The target is a PucR C-terminal helix-turn-helix domain-containing protein from Mycobacteriaceae.

Target sequence: MALEAPEQRDSNVRVFDDSMLGIAAVSAPEVTRKLSEITLGPFNALPSDERLILSETFAVWLDHNGSISEAAAALFCHPNTVRNRLRRIEEHTGRSLTAPRELAELCLAFEIAKRTAS

Starting binder: MNEKIEQILKDAIERLLELIKEYEEARKKAKSEEEGREIFKEYIKGILEKIKYVRKKLSKELKKEEEEEEKQ

Computed backbone of the complex, before any changes:
């Protein structure tokens, strides 16, 4: 089963995400940098080989528009392997890849971290 | 922080918030799971476009900062 698009916002989850991204938008970019650090802190504590595998899987999944089966084909692995890696990203970042605001925030956090040399 | 880098990040956030609004409006109008999946695929394409724009702008500004530091 592919990760499904959110059908309806759950009020509790969305309020937290709206607050974080909305605060970053109206605040100084320093808040945006801190958001990236908080989001990726636990992920960056993983061993480097695991971080690379998870990051590659995430990037390929995005390149294939969120299709687990296409990402799996491109990575030469089983779709379940892709699902498990994406779940591990969710676990270590606290962000759901199927929640639109959380996905956007995670993508931006990764880009900021890459540019600020962690 | 470099003010140009800060402005690039602020602009990126505003563009992402607009994209999120567009997704949420389209998702409300979706009448099937297949339509919802297509809307999500377009949303991911939009995210990638915005991130590519941010990446290009940040790379340009960071390269300028490196060149200025080398001129000591």
């Amino acid at each position: 089963m592919a990760l499904e698009a959110p059908e309806q916002r759950d009020s509790n989850v969305r309020v937290f995400d709206d607050s974080m991204l909305g605060i970053a938008a109206v605040s100084a970019p320093e808040v945006t940098r801190k958001l990236s650090e908080i989001t990726l802190g636990p992920f960056n504590a993983l061993p480097s080989d695991e971080r690379l595998i998870l990051s590659e899987t995430f990037a390929v999944w995005l390149d294939h528009n969120g299709s687990i089966s296409e990402a799996a084909a491109a990575l030469f692995c089983h779709p379940n392997t892709v699902r498990n890696r994406l779940r591990r990203i969710e676990e270590h970042t606290g962000r759901s890849l199927t929640a639109p605001r959380e996905l956007a925030e995670l993508c931006l956090a990764f880009e900021i971290a890459k540019r600020t040399a962690s | 922080m470099n003010e140009k880098i800060e402005q690039i990040l602020k602009d990126a956030i505003e563009r992402l918030l607009e994209l999120i609004k567009e997704y949420e409006e389209a998702r409300k109008k979706a009448k099937s799971e297949e339509e919802g999946r297509e809307i999500f695929k377009e949303y991911i394409k939009g995210i990638l476009e915005k991130i590519k724009y941010v990446r290009k702008k940040l790379s340009k500004e960071l390269k300028k900062e490196e060149e200025e530091e080398e001129k000591q």

Every structure and binding effect here is computed rather than measured, so however plausible, each remains a prediction.

We begin with Ile44→Arg, which ranks far higher than the starting binder. Ile44, on the binder's second helix, packs against the target's Leu62, Asn65 and Leu103; of these, arginine keeps only Leu103. The whole binder shifts. Its Phe40 and Ile47 settle onto target Pro100 and its Leu48 reaches target Asn65, while its Tyr43 gives up a hydrogen bond to the Pro100 backbone. The benefit may therefore come from the new seating more than from any contact of the arginine itself. This design becomes our baseline, the one later designs are built on and compared with until another replaces it.

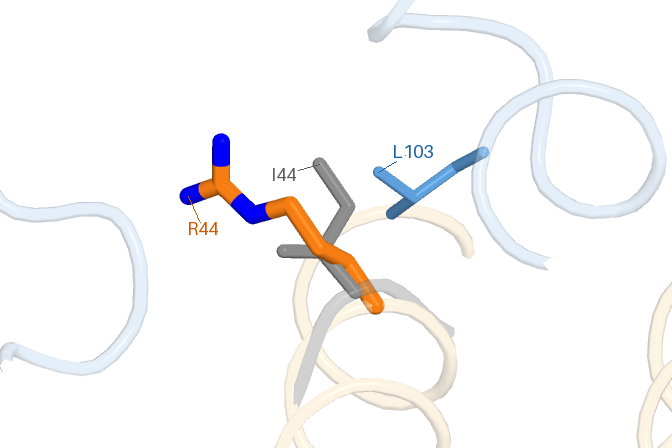
Ile44→Arg beside target Leu103, with the old binder laid onto the new pose; the old side chain is gray, the new one orange and target residues blue. The close-ups each come from a single predicted structure, whose polar contacts are dashed; the discussion ignores those that don't recur across predictions.

Next comes Tyr23→Met/Ile51→Leu, and computed binding goes down sharply. On the first helix, methionine still touches target Pro100, as the tyrosine does. On the second, leucine keeps target Cys107 but trades Leu108 for Leu62, and the binder's Arg44 and Ile47 lose their hold on target Leu103 and Ala104. Both new side chains are hydrophobic, so shape may be the problem, though we cannot say at which position.

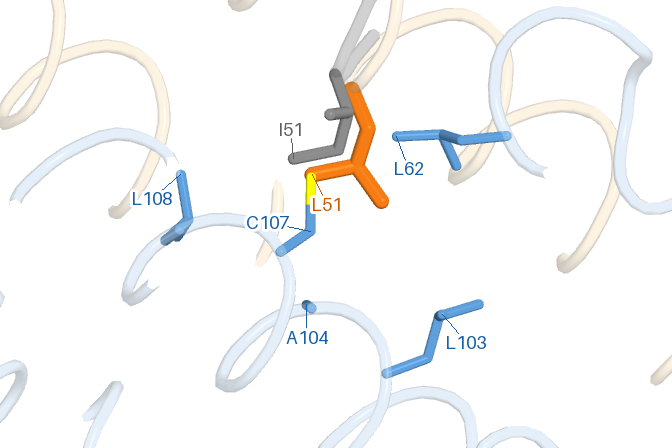
Ile51→Leu among target Leu62, Leu103, Ala104, Cys107 and Leu108.

With Leu9→Phe, the ranking is essentially unchanged. Leu9, early in the first helix, rests on target Ile112, and the larger ring keeps that contact while reaching Glu111 and Arg115. There seems to be room for a bigger hydrophobic group, but no reward for it. The baseline keeps its leucine.

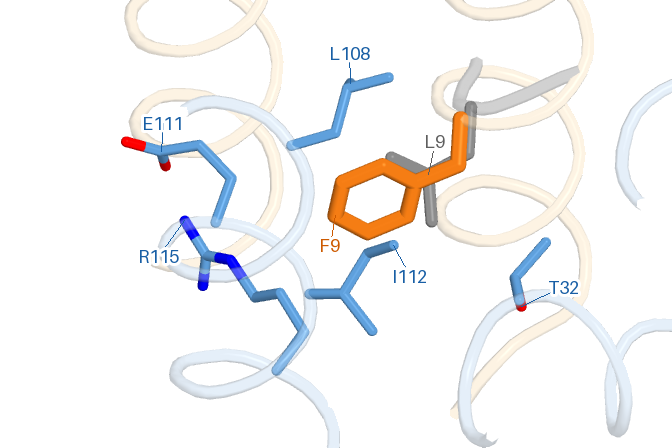
Leu9→Phe with target Thr32, Leu108, Glu111, Ile112 and Arg115.

Glu6→Phe/Arg55→Tyr is far inferior by the score. In the baseline, the binder's Glu6 leans on target Pro29, and its Arg55, on the second helix, forms salt bridges with target Asp63 and Glu111, despite the like charge of Lys114 nearby. The variant cannot be placed on the target with confidence, so we have no new contacts to read. Tyrosine cannot supply those salt bridges, a plausible cause, but the substitution at position 6 may also contribute.

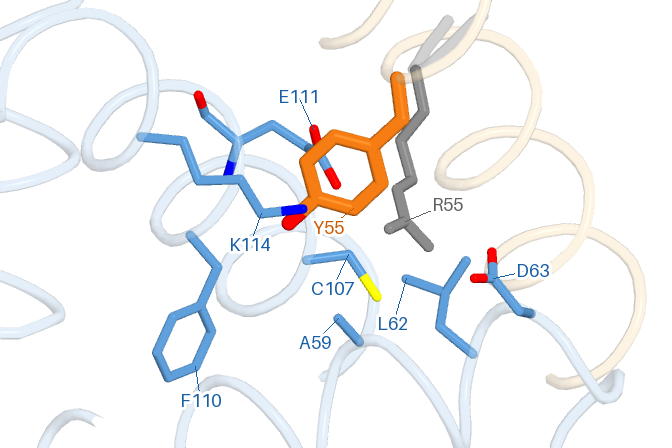
Arg55→Tyr, laid onto the earlier design's pose, near target Asp63, Glu111 and Lys114.

The pair Tyr23→Ile/Lys52→Arg is predicted to destabilize the complex greatly. Isoleucine remains against target Pro100. Lys52, on the binder's second helix, packs along target Leu62 and Asp63 and hydrogen-bonds to the Asp63 backbone and to Asn65; arginine retains only the Asn65 bond. Keeping the charge does not keep the fit, perhaps because arginine's broad, flat tip needs a different geometry. The loss of the tyrosine ring could matter as well.

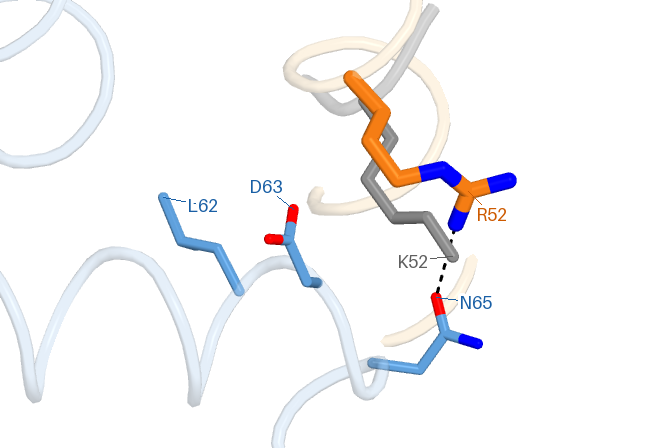
Lys52→Arg beside target Leu62, Asp63 and Asn65.

For Lys10→Phe, computed binding goes down. From the first helix, Lys10 donates a hydrogen bond to the backbone of target Ala25. Phenylalanine packs against that same residue but has no donor on its side chain. The likely lesson is that an exposed backbone carbonyl is better served by a polar partner than by a nonpolar cover.

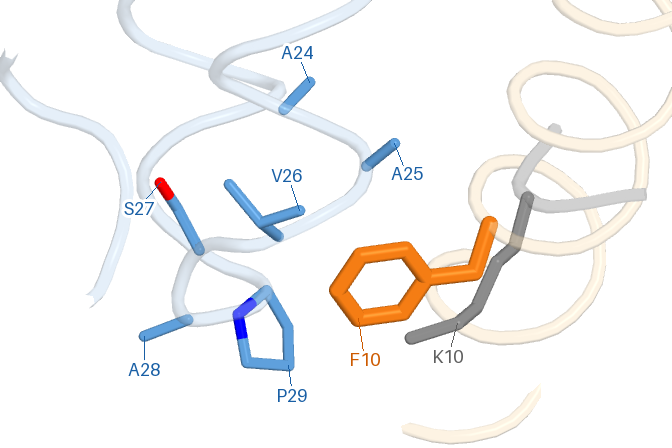
Lys10→Phe along the target stretch from Ala24 to Pro29.

Now take Leu9→Asp, which ranks far below the baseline. Where leucine packs on target Ile112, the short, charged aspartate finds no lasting partner. The effect spreads to the binder's second helix, where Arg44 and Leu48 leave target Leu103 and Ile47 leaves Ala104. Since phenylalanine is tolerated here, we can infer that position 9 needs hydrophobic bulk more than one exact shape.

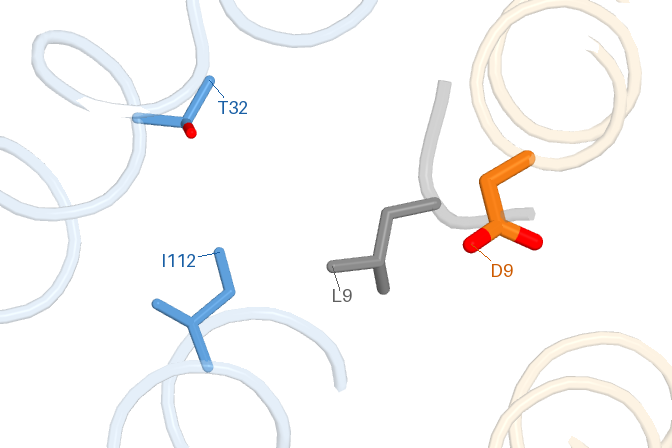
Leu9→Asp near target Thr32 and Ile112.

Met1→Gln/Tyr23→Asp also proves far inferior by the score. Met1, at the binder's tip, only grazes target Thr116, whereas Tyr23 lies against target Pro100. No reliable binding arrangement emerges for the variant. Aromatic rings stack well on proline and a carboxylate is a poor replacement, which makes position 23 the likelier culprit. Still, each substitution we have seen there comes with another, so its role is not isolated.

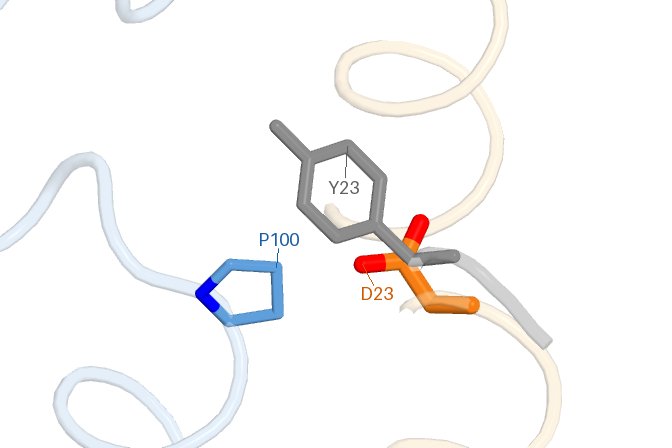
Tyr23→Asp beside target Pro100.

When we make Leu16→Ser, computed binding drops steeply. Leu16, in the middle of the first helix, covers target Ala104 and Leu108, and serine hardly reaches either. The binder's Tyr43 regains its hydrogen bond to the target's Pro100 backbone, but Ile47 slips off Pro100 and Leu48 off Leu103. A small polar side chain probably leaves this hydrophobic patch underfilled.

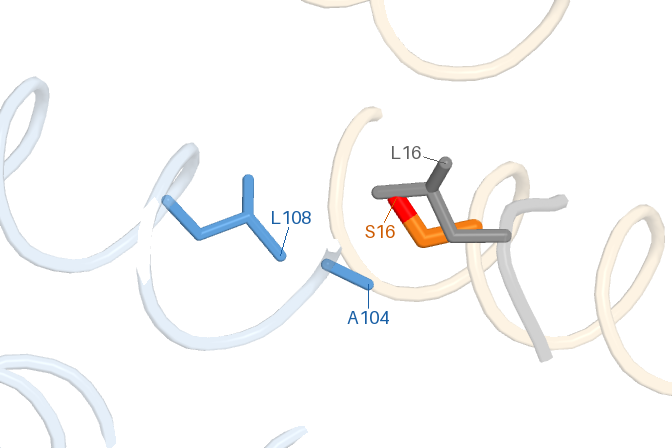
Leu16→Ser facing target Ala104 and Leu108.

One position along, Leu17→Asp is predicted to destabilize the complex. The binder's leucine packs on target Leu21; aspartate still touches it and adds a salt bridge with target Arg101. On contacts alone, that looks like a gain. Presumably the ion pair does not repay the cost of stripping water from a carboxylate and setting it against a leucine.

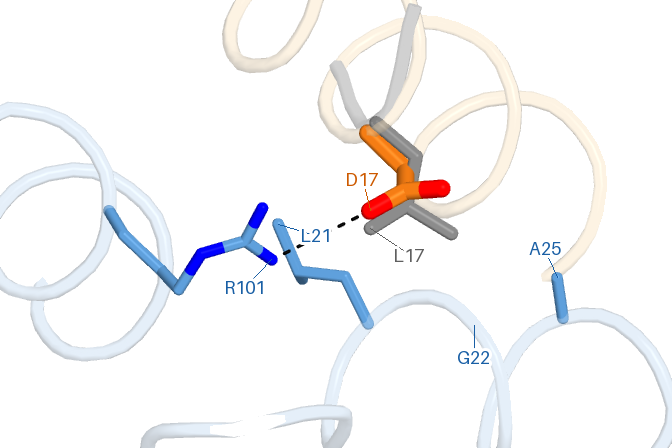
Leu17→Asp with target Leu21, Gly22, Ala25 and Arg101.

Leu16→Glu ranks lower than the baseline. Glutamate keeps the leucine's contact with target Leu108 but loses Ala104, and the binder's Arg44 comes off target Leu103. The penalty is milder than with serine, perhaps because glutamate's methylene groups preserve some packing. Both results suggest that position 16 is best filled by a sizeable nonpolar residue.

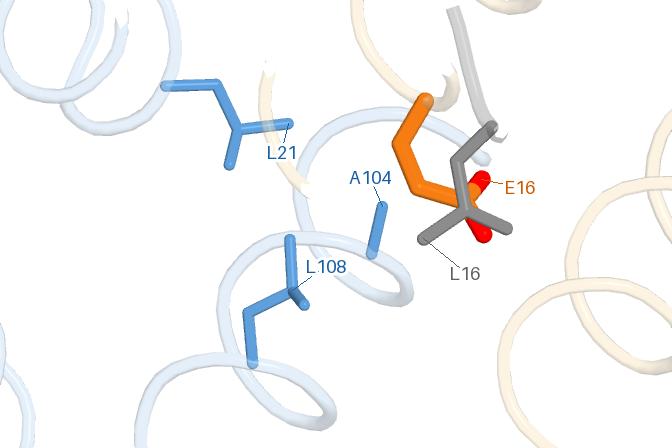
Leu16→Glu near target Leu21, Ala104 and Leu108.

With Arg44→Leu/Arg55→Met, computed binding goes down by a wide margin. Leu44 swaps the arginine's partner, target Leu103, for Leu62 and Asn65. Met55 packs on target Glu111, Ile112 and Arg115, but the salt bridges to Asp63 and Glu111 are gone. The binder shifts and recovers several contacts of the starting design, while its Glu24 loses a salt bridge to target Arg101 and its Leu9 leaves Ile112. An aliphatic residue at 44 may favor the original seating, although we cannot separate that from the lost charge at 55.

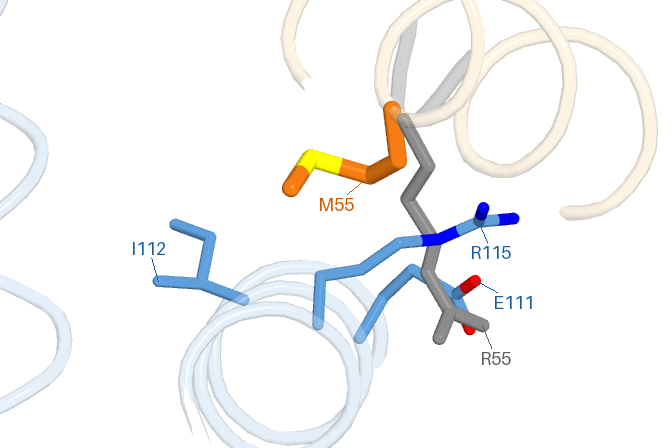
Arg55→Met with target Glu111, Ile112 and Arg115, the old binder laid onto the new pose.

Glu6→Val/Lys10→Phe comes out far inferior by the score. The shorter valine no longer holds the glutamate's contact with target Pro29. Phenylalanine again forfeits the backbone hydrogen bond to target Ala25, and now only brushes that residue. Because Lys10→Phe alone costs less, the valine appears to add to the damage, possibly by loosening this end of the first helix.

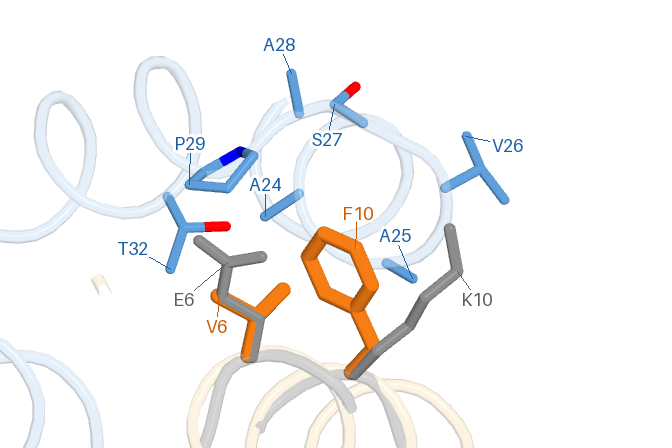
Glu6→Val/Lys10→Phe beside target Ala24 through Pro29, and Thr32.

The design with Leu17→His/Arg55→Val ranks much lower. It puts a polar ring where the binder's leucine meets target Leu21, and a short, neutral side chain where its arginine bridges target Asp63 and Glu111. The modelled placement is too uncertain to show what either does. Each design that removes Arg55 fares badly, which points to those salt bridges, though always with a second substitution clouding the case.

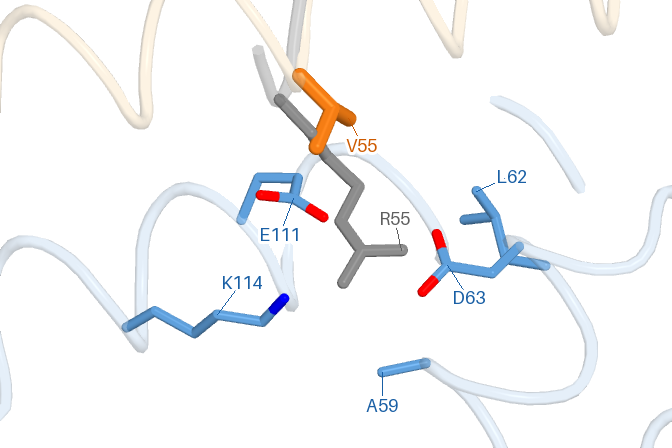
Arg55→Val, laid onto the earlier design's pose, near target Asp63, Glu111 and Lys114.

Ile20→Gln/Glu65→Tyr is predicted to destabilize the complex severely. Ile20, on the first helix, packs against target Arg101, while Glu65, late in the second, has no persistent contact with the target. Again we get no trustworthy structure of the complex. Suspicion falls on the polar glutamine, since it replaces a residue in the interface, but the tyrosine is not cleared.

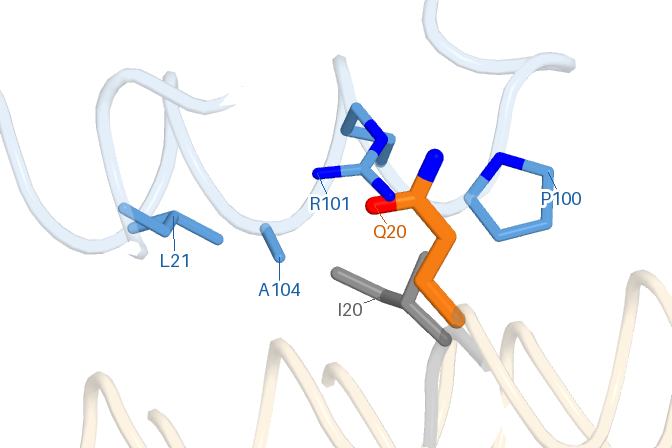
Ile20→Gln, laid onto the earlier design's pose, among target Leu21, Pro100, Arg101 and Ala104.

At the same position, Ile20→Val is superior by the score. Valine is one carbon smaller, yet it keeps target Arg101 and adds Leu21. Elsewhere, the binder's Ile13 lets go of target Leu21, Arg44 of Leu103 and Ile51 of Leu108, so the contacts do not fully explain the gain. A compact hydrophobic group may simply sit more comfortably here. We carry Val20 forward with Arg44 as the new baseline.

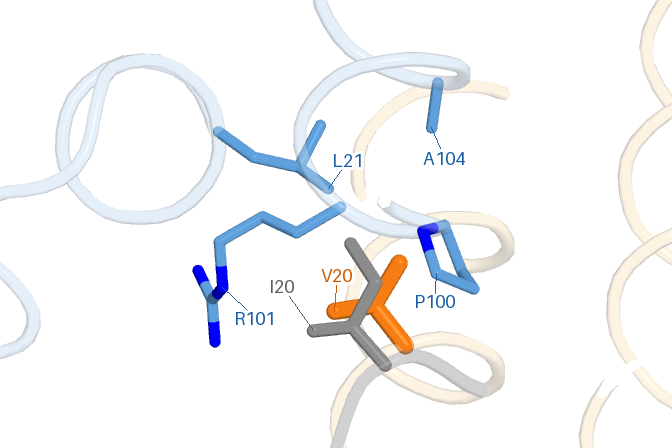
Ile20→Val among target Leu21, Pro100, Arg101 and Ala104.

On that baseline, Leu48→Phe/Leu62→Glu makes computed binding go up. Both sites lie on the binder's second helix. Phe48 keeps the leucine's contacts with target Asn65 and Leu103 and extends to the target's Trp61 and Leu62. The binder's own Leu62 has no stable partner, whereas glutamate there forms a salt bridge with target Arg115. Some contacts are given up, including a hydrogen bond from binder Arg44 to the target's Gly66 backbone. Fuller packing and a complementary charge are both plausible contributors, and neither is tested alone. Both join the baseline.

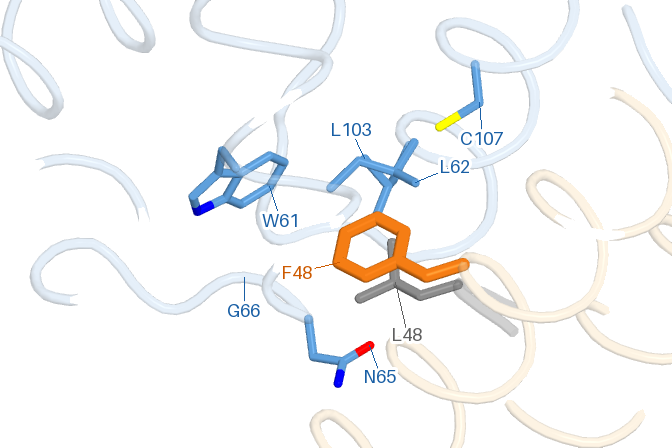
Leu48→Phe with target Trp61, Leu62, Asn65, Gly66, Leu103 and Cys107.

Lys10→Gln leaves computed binding about level. In this baseline, Lys10 packs on target Ala25 and hydrogen-bonds to the backbones of Ala25 and Ser27; glutamine bonds to those of Ala24 and Ala25 instead. Set beside the phenylalanine result, this suggests that donating a hydrogen bond matters more here than carrying a charge. The lysine stays.

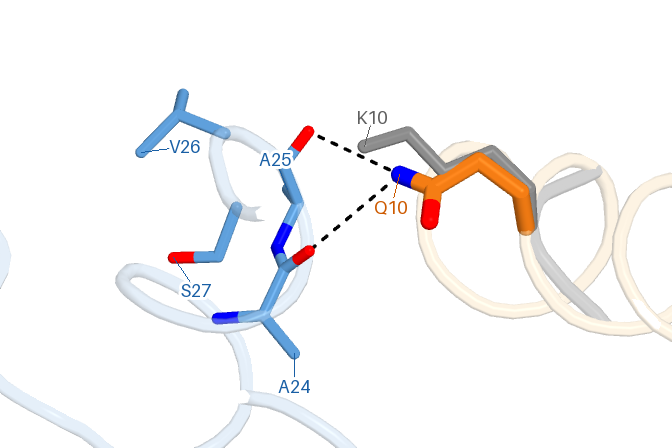
Lys10→Gln beside target Ala24, Ala25, Val26 and Ser27.

Leu9→Ile/Lys10→Gln ranks about even with the baseline. Isoleucine takes over the leucine's packing on target Ile112, and glutamine keeps the backbone bond to target Ala25, though not the one to Ser27. Each position retains the chemistry it seems to need, and neither substitution is adopted.

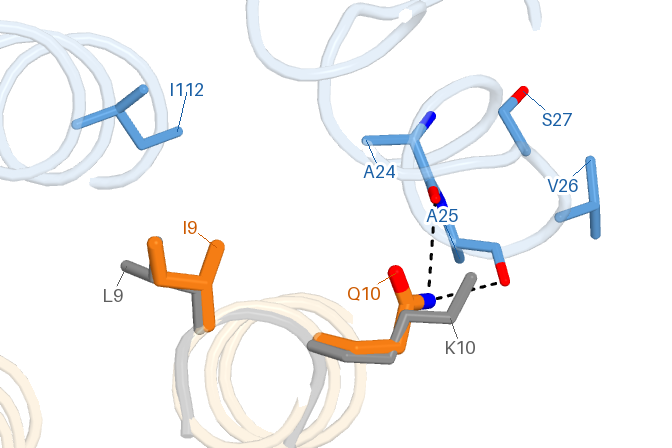
Leu9→Ile/Lys10→Gln with target Ala24 through Ser27, and Ile112.

The best design overall is therefore Ile20→Val/Ile44→Arg/Leu48→Phe/Leu62→Glu. It ranks far higher than the starting binder, and its interface is predicted with confidence.

Final binder: MNEKIEQILKDAIERLLELVKEYEEARKKAKSEEEGREIFKEYRKGIFEKIKYVRKKLSKEEKKEEEEEEKQ

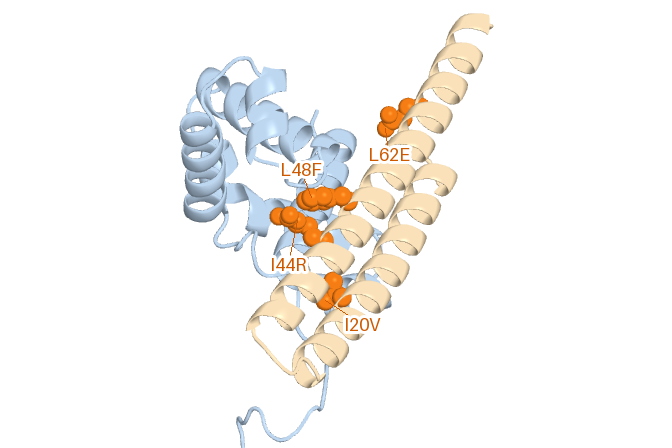
The whole final complex, with the target in pale blue, the binder in pale orange and side chains that differ from the start as orange spheres.

So what does this target want? Along the binder's first helix, the predictions favor a hydrophobic stripe: leucine, isoleucine or phenylalanine at 9 against target Ile112, leucines at 16 and 17 near target Leu21 and Leu108, and a compact valine at 20 against target Leu21 and Arg101. Position 10 does best with a hydrogen-bond donor for the target backbone around Ala25.

On the second helix, they favor arginine at 44, beside target Leu103, and the pairing of Phe48, against target Trp61 and Leu62, with Glu62, opposite target Arg115. On less direct evidence, they also support keeping the binder's Glu6 and Tyr23 on target Pro29 and Pro100, Ile51 on target Cys107, Lys52 by target Asp63 and Asn65, and Arg55 between target Asp63 and Glu111.

They disfavor acidic or small polar residues in the hydrophobic stripe, even one that gains a salt bridge, and nonpolar replacements for side chains that serve the target's backbone or acidic groups.